The target was an ESAT-6-like protein from Nocardia, possibly a single domain of it, with the sequence: MSTPEPAVSADLEQVKALGVTALGIANQCRDGLTALEADVREVLEGWTGNNSDAFSAGWDEFHQGAVEVWDALVELASKLGVTADTLRTTDQTSATGTSLNMT

The starting binder was a 73-residue minibinder: SFEYMLSTLAPAREVTLQLLEIFEKKEEEVEGSDEEGLEKVLDILDTIRKTLYLISSATSRAEDLEAMAAEAQ

Predicted structure:
Amino acid sequence: MSTPEPAVSADLEQVKALGVTALGIANQCRDGLTALEADVREVLEGWTGNNSDAFSAGWDEFHQGAVEVWDALVELASKLGVTADTLRTTDQTSATGTSLNMT
Amino acid sequence: SFEYMLSTLAPAREVTLQLLEIFEKKEEEVEGSDEEGLEKVLDILDTIRKTLYLISSATSRAEDLEAMAAEAQ
Repeated sequence: MSTPEPAVSADLEQVKALGVTALGIANQCRDGLTALEADVREVLEGWTGNNSDAFSAGWDEFHQGAVEVWDALVELASKLGVTADTLRTTDQTSATGTSLNMT
Repeated sequence: SFEYMLSTLAPAREVTLQLLEIFEKKEEEVEGSDEEGLEKVLDILDTIRKTLYLISSATSRAEDLEAMAAEAQ
């Protein structure tokens, strides 16, 4: 009976936890972007000229970049194994420790 | 507000940096001994570097827009 090296197991759990955290942050970023869009609309109300045009162009680029951050965090989480199968494996570990047939 | 977005991007950057450190160490461990493992690690490192670049770019843009919005007040 051999036990896998604890360092390898700890690294895997740390990576999974970071992946879950990244996905949570991606959701927060998306929600924040929606709220920020309303703020940007208020700032631009009645504001015209070259500085307003520069701000609006910068906002468009930021909005696209924020969507790309969300996509990248989701892609990263997927590559780290933060998927239904990973969650199922984690649930299976919990079920071993606390399993009761409740359903 | 841009402050909320910056408070969201900061932990995203921290998480991504922690993953970078872990996978750079993993690359050293598998280099020269596990060719298939190395390819997987390098693919993940590419994704990590892309993510870090995007976060840094978005953070810089948010700071610029915050400053521009403050001047409009």

The site was a long, largely hydrophobic helical face, running from target Val15 and Leu80 past Phe62 to Phe55 and Trp47. The binder laid two helices along it. All structures and outcomes here were computed predictions, and none came from an assay. Each trial mutated the working design, meaning the best design so far.

## Trial 1: Ser1Thr, Leu19Ile

With Ser1Thr and Leu19Ile, the binder was predicted to bind more loosely, and both were dropped. Position 1 stayed peripheral. In the first helix, Leu19 had rested against target Leu18, Leu76 and Leu80, but isoleucine, which branches nearer the backbone, missed Leu76. Binder Lys50 also lost its salt bridge to target Glu75.

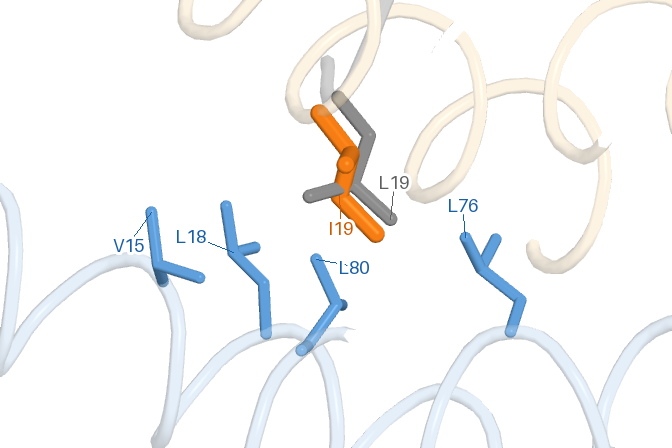
Leu19Ile, with the old side chain gray, the new one orange, and target Val15, Leu18, Leu76 and Leu80 blue. In every panel, a dashed line is a polar contact in that particular model; a bond that most other predictions lack is treated as absent in the text.

## Trial 2: Thr8Ile, Ala12Trp

Against Thr8Ile with Ala12Trp, the working design held a large predicted advantage. Thr8 had met target Gln28 and Cys29, while Ala12 grazed Ile25 and Leu73. The variant could not be placed reliably, perhaps because tryptophan overfilled an alanine-sized space.

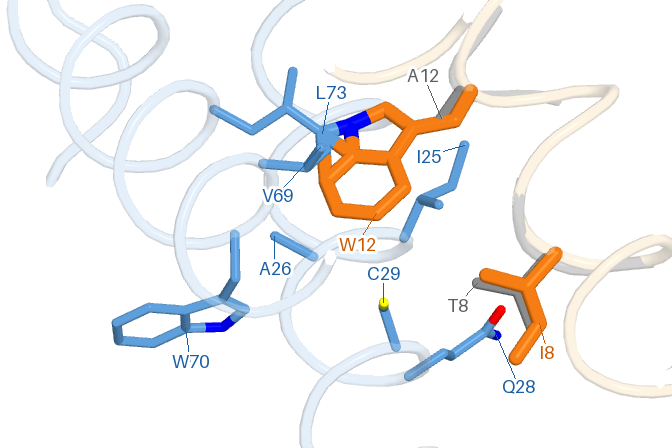
Ala12Trp and Thr8Ile beside target Ile25, Gln28, Cys29 and Leu73.

## Trial 3: Ile55Asp, Ala69Tyr

Applied to the working design, Ile55Asp and Ala69Tyr strongly disfavored predicted binding. In the second helix, Ile55 had covered target Val69 and Ala69 had brushed Phe55. No dependable complex emerged, and either a buried charge or a crowded ring could have been responsible.

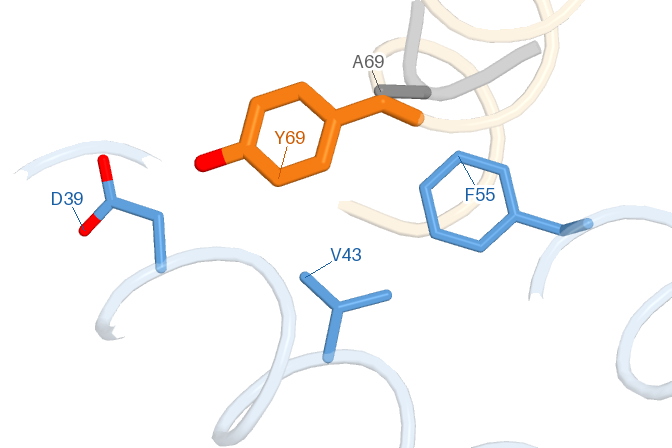
Ala69Tyr near target Asp39, Val43 and Phe55.

## Trial 4: Ala58Ser, Ala62Asp

The Ala58Ser and Ala62Asp variant greatly underperformed the working design in modelled binding. Binder Ala62 had sat against target Phe62, with Ala58 at the ring's fringe. The variant's placement was uncertain, but an aromatic surface would offer aspartate little in exchange for shedding water.

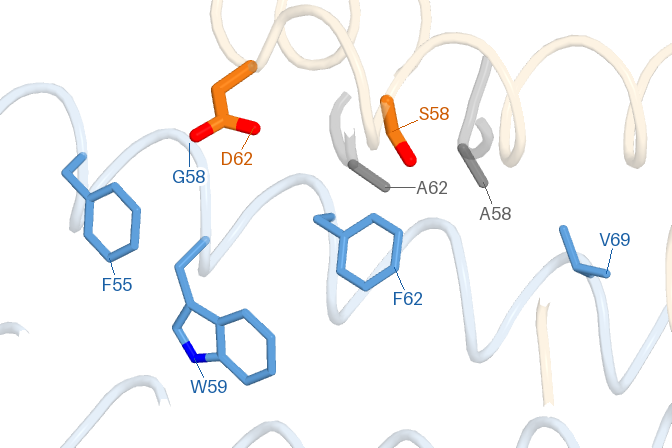
Ala62Asp and Ala58Ser laid onto the earlier pose, with target Phe55, Trp59, Phe62 and Val69.

## Trial 5: Leu9Glu, Asp43Gly

Leu9Glu with Asp43Gly seemed unfavorable to computed binding. Position 9 lost its faint contact with target Val69, and glycine removed the salt bridge to target Lys79, possibly loosening the second helix too. Elsewhere, binder Lys50 lost its bridge to Glu75. New contacts from binder Met5 to Leu33 and from Lys26 to Asp11 apparently did not compensate.

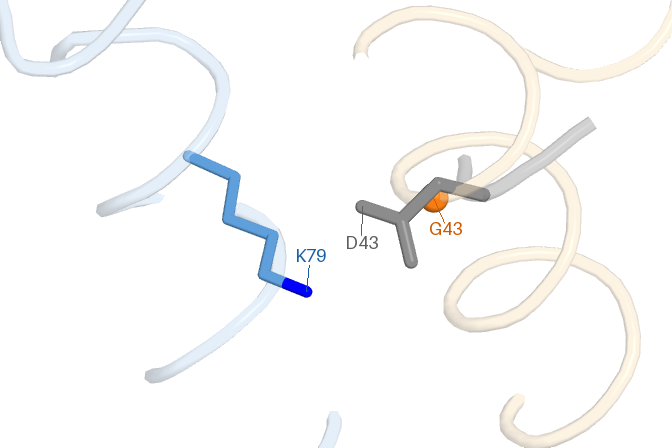
Asp43Gly opposite target Lys79.

## Trial 6: Phe23His, Ala62Leu

On this prediction, Phe23His and Ala62Leu would make binding stronger, and both entered the working design. His23 kept target Val15 but gave up Leu80. Leu62 offered target Phe62 a larger nonpolar side chain, a plausible source of the gain, though it was not tested alone. Binder Asp43 also settled against its salt-bridge partner, Lys79.

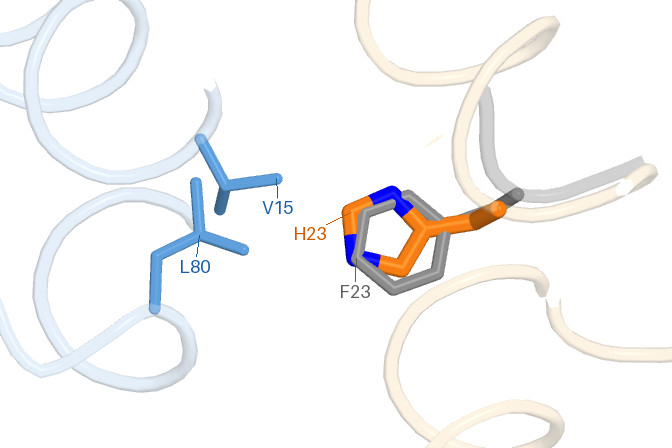
Phe23His beside target Val15 and Leu80.

## Trial 7: Thr51Asn, Leu62Ile

Once Thr51Asn and Leu62Ile were introduced, the binder was expected to hold the target more loosely. Midway along the second helix, Asn51 hydrogen-bonded to the backbone of target Ala72 and Leu73, and traded threonine's packing against Leu73 for Leu76. Ile62 still met target Phe62, and binder Arg61 gained Gly58. Burying an amide may have cost more than its hydrogen bonds returned.

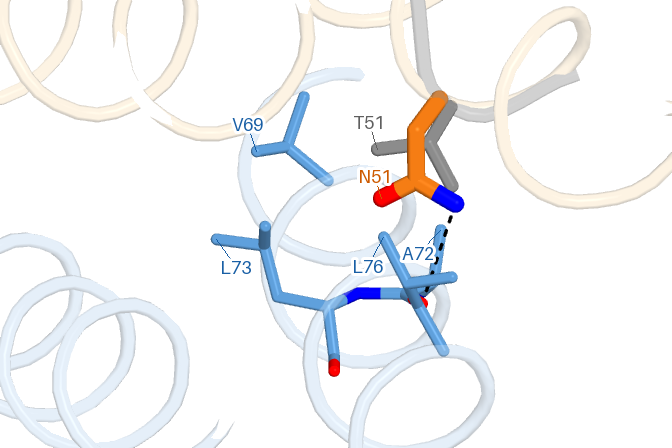
Thr51Asn among target Val69, Ala72, Leu73 and Leu76.

## Trial 8: Asp43Glu, Ile55Val

Asp43Glu with Ile55Val roughly tied the working design in predicted binding and was not kept. Glu43 touched target Lys79 without the salt bridge, Val55 retained Val69, and binder Thr51 gained Leu76. A smaller hydrophobic residue thus appeared adequate at position 55.

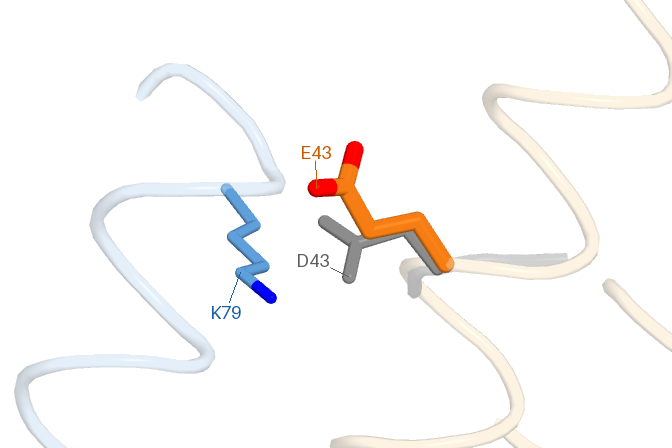
Asp43Glu next to target Lys79.

## Trial 9: Phe2Leu, Ala58Leu

In the working design, Phe2Leu and Ala58Leu disfavored modelled binding. Leu2 kept target Leu36, while Leu58 reached beyond Phe62 to Gly65, Ala66 and Val69. However, binder Ser1 lost its backbone hydrogen bond to Asp39, and Met5 lost Leu36. The extra bulk may have wedged the chains apart.

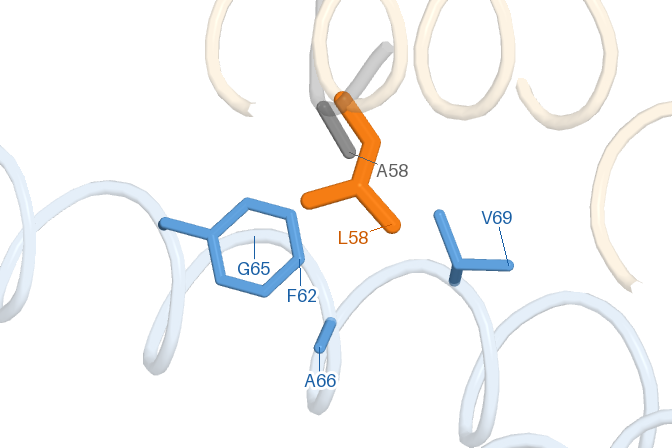
Ala58Leu with target Phe62, Gly65, Ala66 and Val69.

## Trial 10: Met5Ser, Leu54Lys

Computed binding of the Met5Ser and Leu54Lys variant fell far short of the working design's. Met5 had spanned target Gly32, Leu36 and Phe62, and Leu54 had lain along Glu68. No reliable arrangement was found. Serine probably lacked the reach, and any attraction between lysine and Glu68 did not rescue the pair.

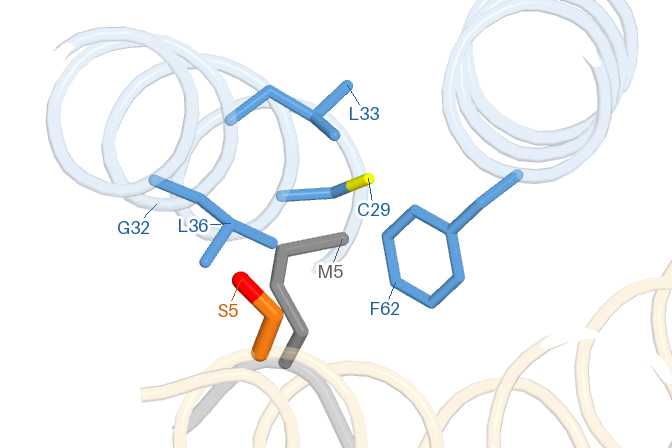
Met5Ser near target Cys29, Gly32, Leu36 and Phe62.

## Trial 11: Pro11Ile, Leu62Ser

Pro11Ile with Leu62Ser appeared highly unfavorable to predicted binding. Pro11 had only skimmed target Ile25, whereas Leu62 had leaned on Phe62. The new contacts were uncertain, but losing nonpolar cover for that ring seemed the likelier cause.

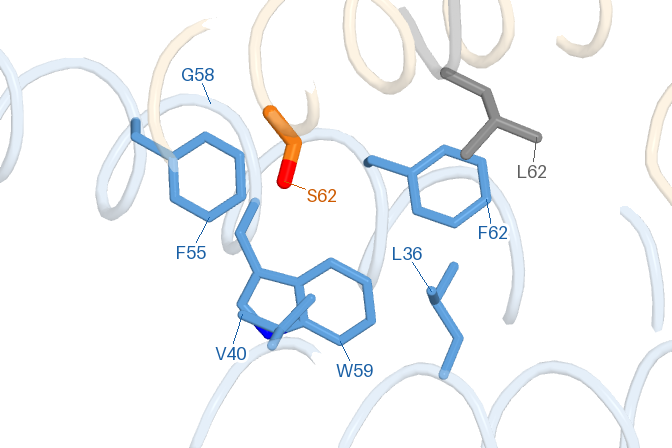
Leu62Ser laid onto the earlier pose, with target Leu36, Phe55, Trp59 and Phe62.

## Trial 12: Tyr4Ser, Met5Gln

As modelled, Tyr4Ser and Met5Gln would leave binding about the same, and neither was kept. Position 4 let go of target Gly32. Gln5 lost Phe62 but retained Gly32 and Leu36 and hydrogen-bonded to the backbone of Cys29, suggesting that a polar side chain of methionine's length could serve.

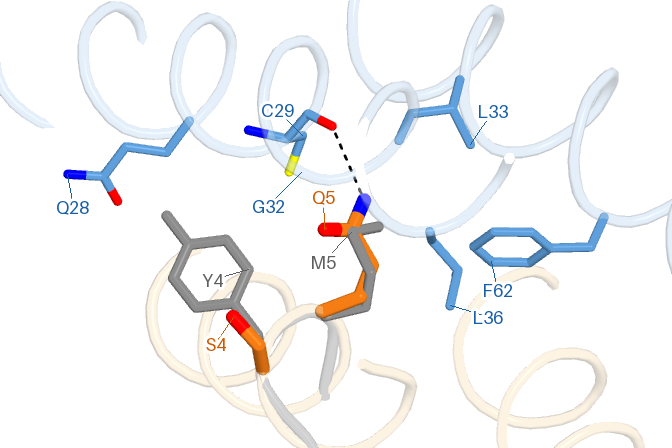
Met5Gln and Tyr4Ser beside target Cys29, Gly32, Leu36 and Phe62.

## Trial 13: Thr8Val, Pro11Ser

With Thr8Val and Pro11Ser, the binder was predicted to bind more tightly, and both joined the working design. Val8 kept target Gln28 and Cys29, with a methyl replacing threonine's hydroxyl. Ser11 nestled against target Ile25, which proline had hardly reached, and binder Val15 also gained Ile25. Removing proline may have let the first helix lie closer, though neither mutation was isolated.

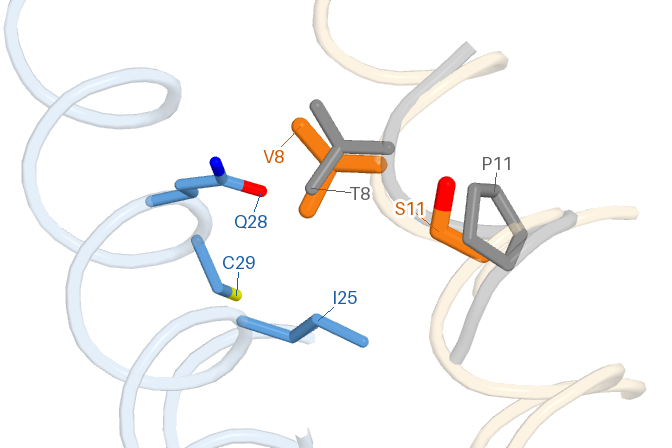
Thr8Val and Pro11Ser with target Ile25, Gln28 and Cys29.

## Trial 14: Arg61Val, Leu62Glu

Compared with Arg61Val and Leu62Glu, the working design had a wide computed lead. Arg61 had contacted target Glu61 and Phe62, and Leu62 had shared that ring. The variant had no trustworthy placement, echoing the earlier pair that put an acid at binder position 62.

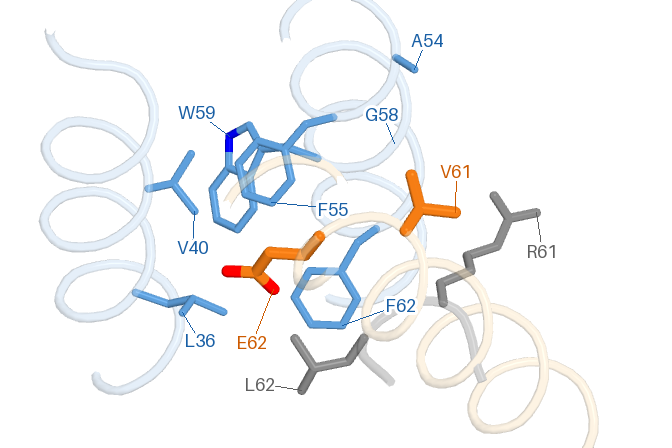
Arg61Val and Leu62Glu laid onto the earlier pose, with target Phe55, Gly58, Trp59 and Phe62.

## Trial 15: Met5Trp, Leu19Val

Applied together, Met5Trp and Leu19Val sharply disfavored predicted binding. Trp5 added target Leu33 and a hydrogen bond to Gly32's backbone, yet binder Tyr4 lost Gly32 and Val8 lost Gln28 and Cys29, as though the indole had lifted the helix. Val19, like isoleucine before it, missed target Leu76.

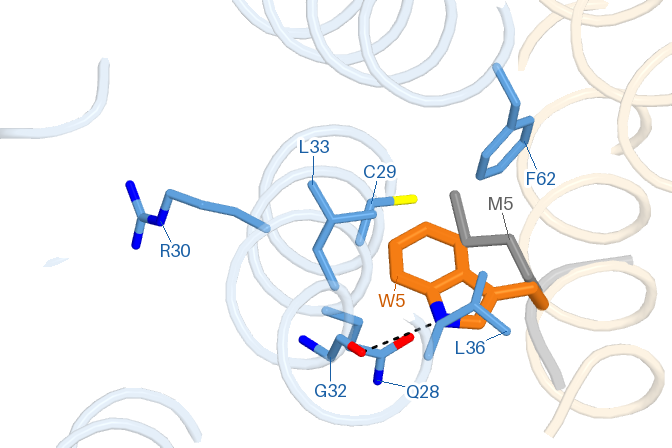
Met5Trp among target Cys29, Gly32, Leu33, Leu36 and Phe62.

## Trial 16: Lys25Arg, Arg61Ser

The Lys25Arg and Arg61Ser variant roughly paralleled the working design in modelled binding and was set aside. Arg25 formed a salt bridge to target Asp11, where lysine had lacked a stable partner. Ser61 kept target Phe62 but lost Glu61, and binder Ala69 lost Val43. These changes may have cancelled or simply mattered little.

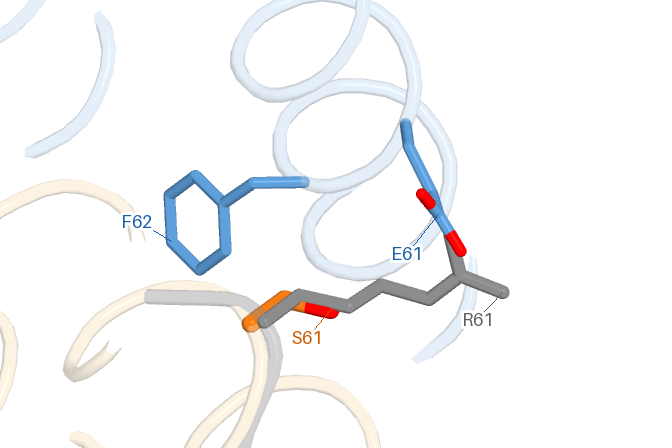
Arg61Ser beside target Glu61 and Phe62.

## Trial 17: Ile22Leu, Arg61Pro

Ile22Leu with Arg61Pro looked very unfavorable to computed binding. Ile22 had rested on target Gln14 and Val15, and Arg61 on Glu61 and Phe62, but the variant's contacts were unresolved. Since serine had been tolerated at position 61, proline's disruption of the helix backbone was a reasonable suspect.

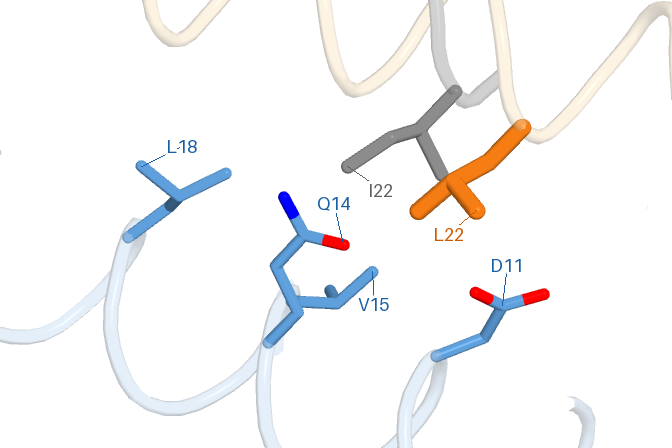
Ile22Leu laid onto the earlier pose, with target Asp11, Gln14, Val15 and Leu18.

## The resulting design

The best design carried Thr8Val, Pro11Ser, Phe23His and Ala62Leu. Its interface was confidently modelled, and its predicted binding was far better than the start's: SFEYMLSVLASAREVTLQLLEIHEKKEEEVEGSDEEGLEKVLDILDTIRKTLYLISSATSRLEDLEAMAAEAQ

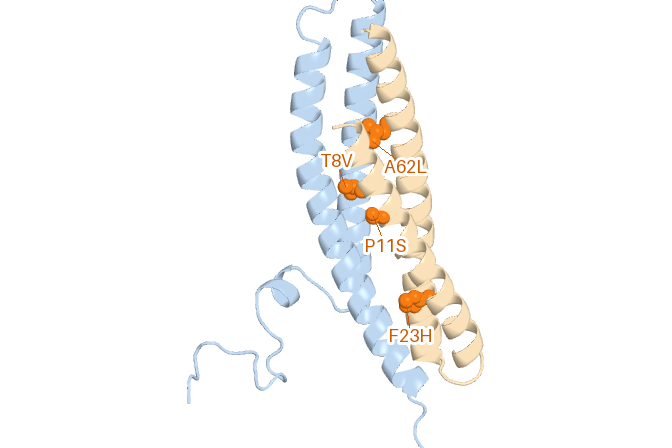
The final complex, with the target pale blue, the binder pale orange and the mutated side chains as orange spheres.

The predictions favored two uninterrupted helices with moderately sized nonpolar side chains, although paired mutations left each position's role an inference. On the binder's first helix, this meant a long, flexible residue at 5, valine at 8 with serine at 11, Val15 against target Ile25, and leucine at 19 to reach target Leu76. On the second, it meant threonine at 51, isoleucine or valine at 55, alanine at 58, and leucines at 62 and 65 against the aromatic patch around target Phe62. Binder Asp43 and Thr47 supplied polar partners for target Lys79.

The predictions went against variants with acidic or small polar residues at binder position 62, aspartate at 55, added bulk at 5, 12 or 58, and proline at 61. New contacts often failed to help when existing packing was lost with them.